A cysteine, close in sequence to a histidine, is the most distinctive residue at this site on the L,D-transpeptidase of Fructilactobacillus sanfranciscensis. Here an 87-residue minibinder is edited against it, each mutant being built on the best design so far, the incumbent. All structures and outcomes are computed, and nothing has been measured at the bench.

Target sequence: MNGKKVVDWKKTTAKKYVDLTNVPAKDLKIVVNQKHQTVNIYKNNKLVEQFLCSTGKRTKETATPVGTFAIEPEHGTWFYNAKPDVAEGARNFVSFKDHGVYLFHSVVMNQDNQPIMSRQGRLGHPNSHGCVQMSLPDNVYFYNTFSQPDKVGTKVVIEPFSK

Starting binder: METKEEIAVRAAREELGTDAEFELAEIEREDDRAVVNFIYPEAPADVPDEDKEFVNVALEDPNLDGDWKVIGVMLSNRPTPFLSDII

Predicted starting complex, target first:
Amino acid sequence: MNGKKVVDWKKTTAKKYVDLTNVPAKDLKIVVNQKHQTVNIYKNNKLVEQFLCSTGKRTKETATPVGTFAIEPEHGTWFYNAKPDVAEGARNFVSFKDHGVYLFHSVVMNQDNQPIMSRQGRLGHPNSHGCVQMSLPDNVYFYNTFSQPDKVGTKVVIEPFSK
Amino acid sequence: METKEEIAVRAAREELGTDAEFELAEIEREDDRAVVNFIYPEAPADVPDEDKEFVNVALEDPNLDGDWKVIGVMLSNRPTPFLSDII
Repeated sequence: MNGKKVVDWKKTTAKKYVDLTNVPAKDLKIVVNQKHQTVNIYKNNKLVEQFLCSTGKRTKETATPVGTFAIEPEHGTWFYNAKPDVAEGARNFVSFKDHGVYLFHSVVMNQDNQPIMSRQGRLGHPNSHGCVQMSLPDNVYFYNTFSQPDKVGTKVVIEPFSK
Repeated sequence: METKEEIAVRAAREELGTDAEFELAEIEREDDRAVVNFIYPEAPADVPDEDKEFVNVALEDPNLDGDWKVIGVMLSNRPTPFLSDII
């Protein structure tokens, strides 16, 4: 961790983007590897896409729930919590648990929907309150793929840190 | 003072880039949070509820003074629970 190169939230962390828009949900699986902090997309049980993420901090209150879930219908291009002790939002969210509660989304945003610069620098390490955060380009790719109605039901596996 | 529905219609129109009318399905409120749920696109009466599409506008009154703010616009296939504080 300390001394490693900081991941640039403005850049893709994938080698290339594989177009999955025409692949049925039943043939896809998303696996979030918490040990390595990666989003892994399988097509017909073959790994076809991988990029970095940040899952929840490793506390009881902030951990990303381990288990098997699915892409849910709830999605949108932005949200922002205006409470003074939160004052954070994100772009391009897609729900995977509890219909709007646990999300894939961008790095965190301010009230103007712009990245909060003082809070960047932890991408690739556990740092959220439970959602799965991604760099801007990786988030756009994920959103464009998995916000589609025909992707609802795509399996989402959140692995424990031991795996 | 605008109602939650009026605030939500304006937000949905801006987000979707439309001047459409929205059919109100329900408004859910819990303390300082609310969700205004519209059926959109318009669905004929014979379309089953499970086949309808929704625009869900999440609102918050963070200062408890009746000044409801839009905190997000969702698209979904159901009226939804409140958008979480989890980030």

The binder's fourth strand runs along the target's H75–Y80 strand, and its C-terminal tail reaches toward H129 and that cysteine, C131.

## Mutant 1: S84R

S84, in the binder's tail, makes a backbone hydrogen bond with target G100 and rests against V101. The S84R variant is predicted to associate about as readily as the incumbent, which stays. Arginine finds no lasting partner and the pose shifts, with binder L16 meeting target W78 and binder I71 switching its backbone pairing from target Y80 to A82. Gains and losses may cancel.

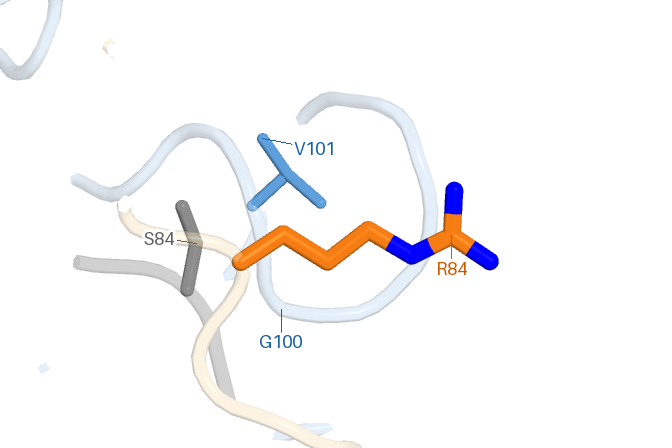
S84R near target G100 and V101, with the old side chain gray, the new one orange and target residues blue. In every panel, a dashed line is a polar contact in that particular model; the text follows the consensus of the predictions, so the two can differ.

## Mutant 2: N77P

Binder N77, just past the fourth strand, leans on target P73. As far as predicted binding goes, N77P is detrimental, and it is dropped. The mutant has no reliable pose, so any explanation is tentative, but proline lacks a backbone NH and may restrict this loop too much.

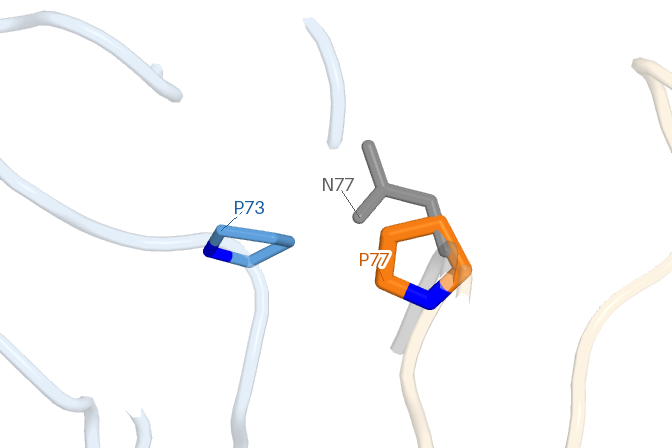
N77P beside target P73.

## Mutant 3: E15K and E60Y

E15, on the binder's first helix, hydrogen-bonds to target T77, while E60, on its third strand, touches target K83. Applied together, the edits are predicted to help binding, and both enter the incumbent. K15 lies against target W78 and hydrogen-bonds to the Q111 backbone, Y60 has no stable partner, and the pose shifts much as in mutant 1. Lysine's long chain suits an aromatic face, but neither edit can be credited alone.

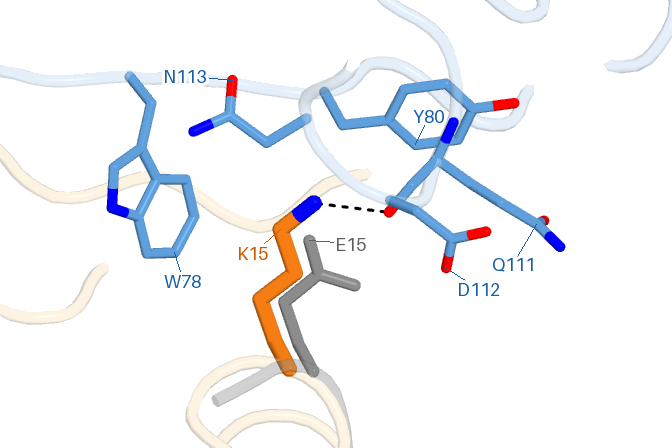
E15K, with the old binder laid onto the new pose, near target W78, Y80 and Q111.

## Mutant 4: I87N

The binder's last residue, I87, contacts target F79, V86 and E88, and its backbone bonds with H129 and G130. The I87N variant is expected to associate less readily, so isoleucine stays. Asparagine only grazes its surroundings and the backbone bonds disappear. A small amide probably cannot replace a hydrocarbon beside target F79.

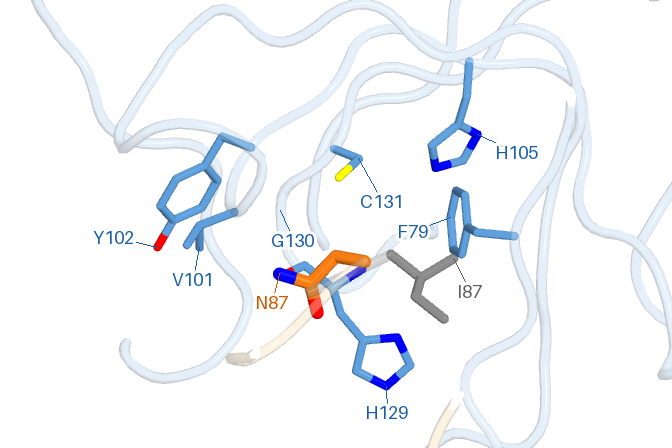
I87N among target F79, Y102, H105, H129 and C131.

## Mutant 5: S84T

Binder S84 now touches target V101, with its backbone bonded to N81. For modelled binding, S84T is beneficial, and it is carried forward. Threonine keeps both contacts, reaches target F79 and hydrogen-bonds to the V101 backbone. The likely advantage is a methyl for the hydrophobic neighbors with no loss of the hydroxyl.

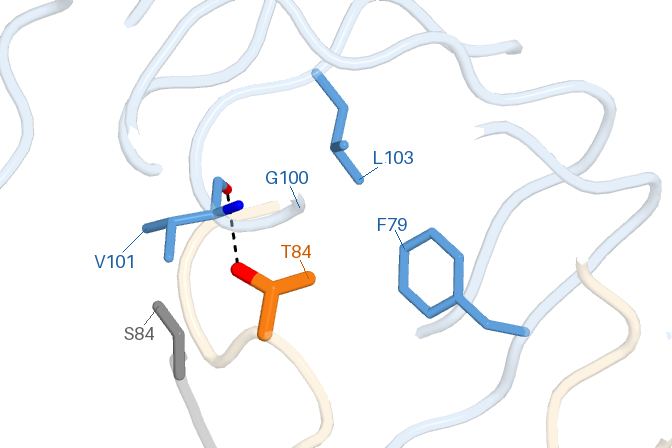
S84T with target F79, G100, V101 and L103.

## Mutant 6: S76A and I87Y

S76, on the binder's fourth strand, only brushes target H75, G76 and F93; binder I87 contacts F79, V86, E88 and the H129 backbone. This pair is predicted to be strongly detrimental and is discarded. A76 remains marginal. Y87 adds hydrogen bonds around target H129 to C131, but binder positions 83, 84 and 87 all lose target F79. The ring may displace the tail, though the edits are not separated.

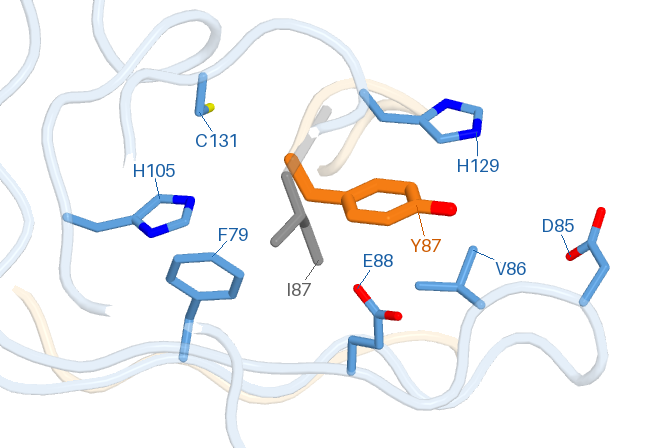
I87Y amid target F79, V86, E88 and H129.

## Mutant 7: N77D

In the current pose, binder N77 hydrogen-bonds to the backbones of target P73 and H75 and touches E74. The N77D variant is computed to associate far less readily and is set aside. Aspartate still touches target P73 and H75 but loses the hydrogen bonds. It has no side-chain NH₂ to offer backbone carbonyls, and target E74 may repel it.

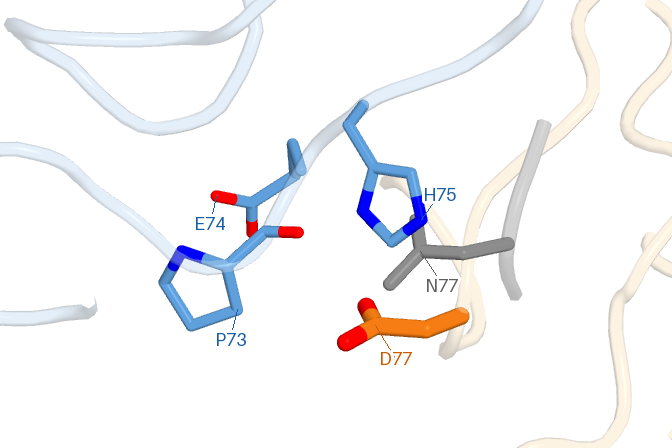
N77D against target P73, E74 and H75.

## Mutant 8: I86L

Binder I86 nestles against target V101, Y102, G130 and C131. In terms of predicted binding, I86L is a loss, and the incumbent stands. Leucine keeps target V101 and Y102 and gains backbone bonds with H129 to C131, while binder D85 lets go of target K83. The contacts do not clearly explain the result.

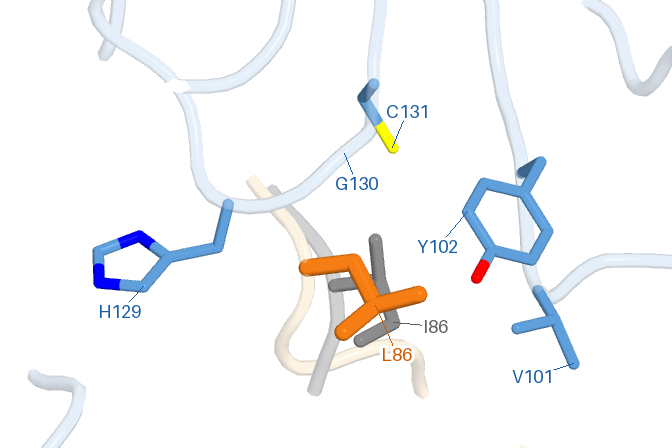
I86L with target V101, Y102 and H129 to C131.

## Mutant 9: L83I

L83, in the binder's tail, rests on target F79 and N81. Applied to this binder, L83I is predicted to improve binding, and it joins the incumbent. Isoleucine retains only target N81, so contacts do not account for the gain. Its β-branch might favor an extended tail.

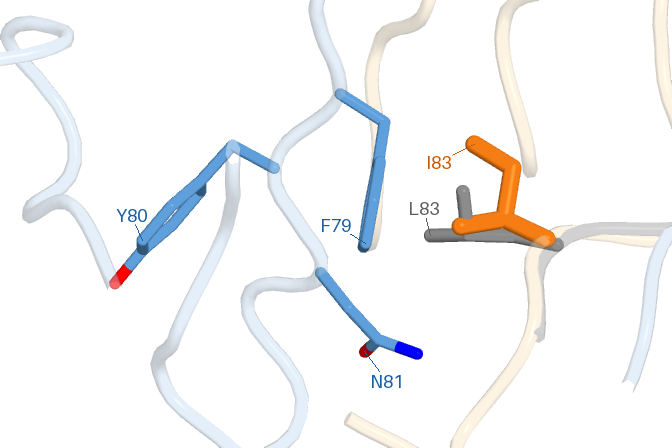
L83I beside target F79, Y80 and N81.

## Mutant 10: R78V and I87V

Binder loop residue R78 forms a salt bridge with target E74, and binder I87 contacts F79, E88 and the H129 backbone. The double mutant is expected to associate much less readily, and neither edit is kept. V78 hardly reaches target E74, whereas V87 preserves isoleucine's contacts and adds V108. The lost salt bridge is a plausible cause, but the shorter terminal side chain may also matter.

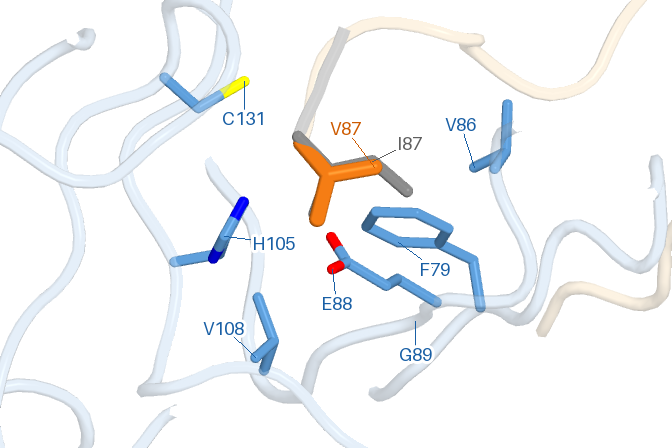
I87V near target F79, E88, H105 and V108.

## Mutant 11: N77D

The same edit now meets the incumbent carrying I83, where binder N77 still bonds to the target P73 and H75 backbones. For computed binding it is again severely detrimental, and asparagine stays. This time aspartate holds its bonds to target H75 but loses P73 and E74. The missing bond to P73 is common to both aspartate models, which suggests that it matters.

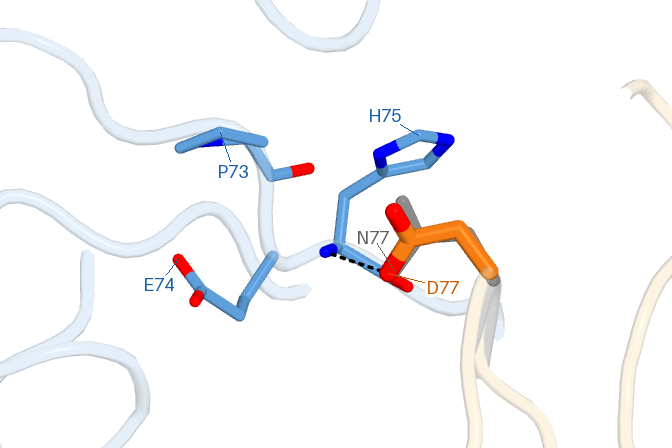
N77D alongside target P73, E74 and H75.

## Mutant 12: V73K and N77L

Binder V73, in the fourth strand, lies on target W78 and pairs with the Y80 backbone; binder N77 grips target P73 to H75. Together these edits are predicted to harm binding greatly, and both are dropped. K73 keeps valine's contacts, while L77 holds only target H75, without side-chain hydrogen bonds. The earlier mutants make position 77 the likelier cause, without clearing V73K.

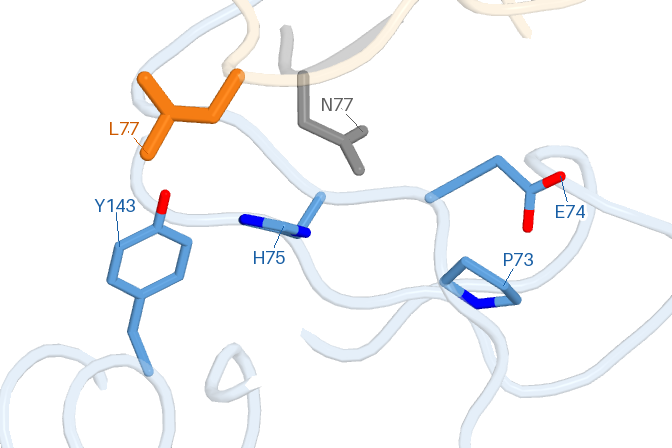
N77L near target P73, E74, H75 and Y143.

## Mutant 13: I86L and I87H

Binder I86 sits against target V101, Y102, G130 and C131, and binder I87 against F79, E88 and H129. This variant is modelled as associating far less readily, leaving the incumbent unchanged. The residues roughly trade places, with L86 on target F79 and H87 on V101, Y102 and H129. The rearranged tail, now without its backbone bond to H129, probably fits poorly.

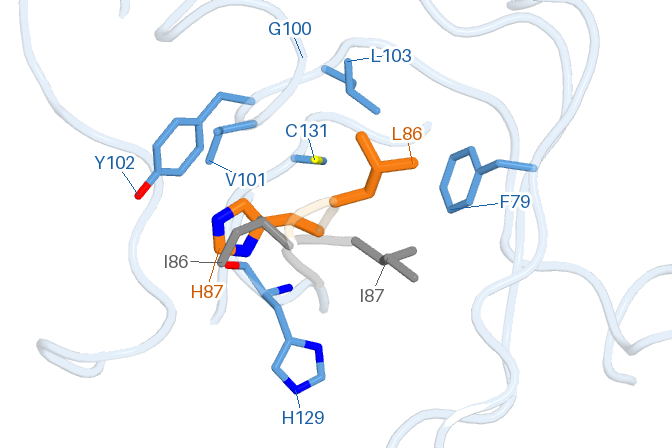
I86L and I87H among target F79, V101, Y102, H129 and C131.

## Mutant 14: S76Q

Binder S76 makes only glancing contact with target H75, G76 and F93. As far as predicted binding goes, S76Q is about neutral, and it is not adopted. Glutamine reaches target F93 as binder M74 loses it, which looks like an even exchange.

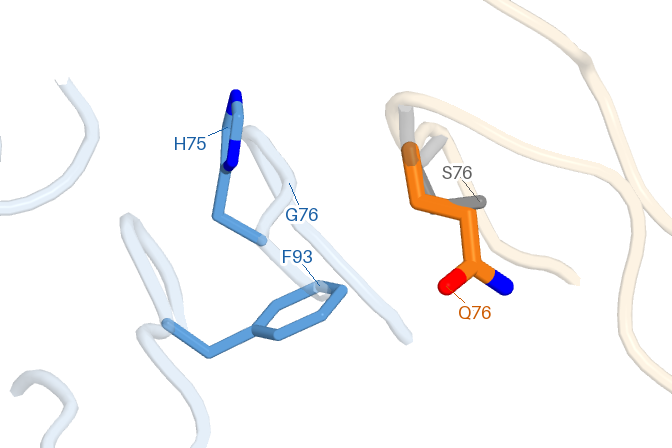
S76Q beside target H75, G76 and F93.

## Mutant 15: I71E

I71, in the binder's fourth strand, pairs with the target A82 backbone and touches K83. Here I71E is predicted to benefit binding, and it enters the incumbent. Glutamate keeps both contacts, and binder I83 now reaches target F79. An acid should suit the neighboring lysine, although no salt bridge appears in this model.

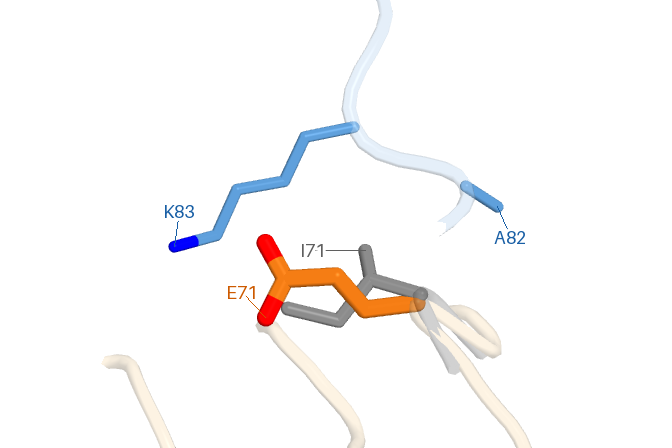
I71E with target A82 and K83.

## Mutant 16: D85F

Binder D85 hydrogen-bonds to target N81 and forms a salt bridge with K83. The D85F variant is expected to associate far less readily and is rejected. Phenylalanine settles against target F79, Y80 and N81, while binder I83 and T84 lose F79. Binder E71 picks up a salt bridge to target K83, apparently too little to offset the lost aspartate and disturbed tail.

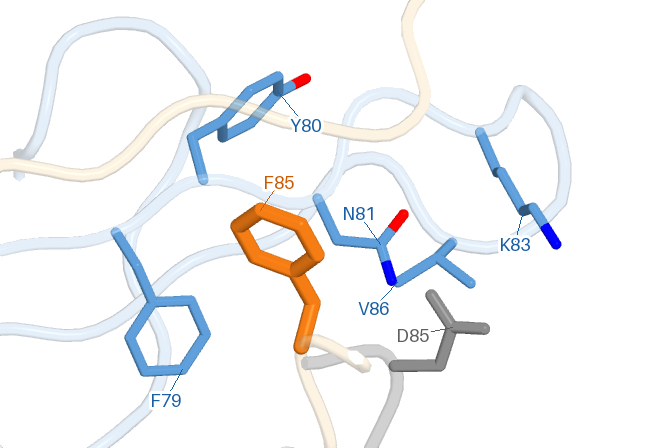
D85F near target F79, Y80, N81 and K83.

## What the target wants

The best design overall is mutant 15, carrying E15K, E60Y, I71E, L83I and S84T. Its interface is confidently modelled, and it is predicted to bind far better than the start.

Final binder: METKEEIAVRAAREKLGTDAEFELAEIEREDDRAVVNFIYPEAPADVPDEDKEFVNVALYDPNLDGDWKVEGVMLSNRPTPFITDII

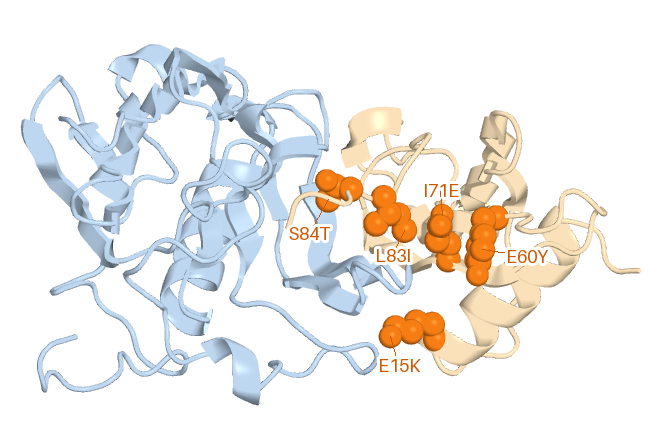
The final complex, target pale blue and binder pale orange, with side chains that differ from the start as orange spheres.

The predictions favor a binder strand whose positions 71, 73 and 75 pair with the target backbone from T77 to A82, with binder K15, V73 and L75 covering target W78. At the strand's end they favor binder N77, whose amide can bond to the target backbone at P73 and H75. Near target K83 they favor acids at binder positions 71 and 85.

In the binder's tail, the preference is for β-branched side chains against the surface around target F79, V101 and Y102: isoleucine at 83, 86 and 87, and threonine at 84. Binder position 76 tolerates glutamine without predicted gain.

The predictions argue against proline or aspartate at binder position 77, phenylalanine at 85, leucine at 86 and asparagine at 87. Leucine at 77, valine at 78, and tyrosine, histidine or valine at 87 are also suspect, though each was seen only alongside another edit.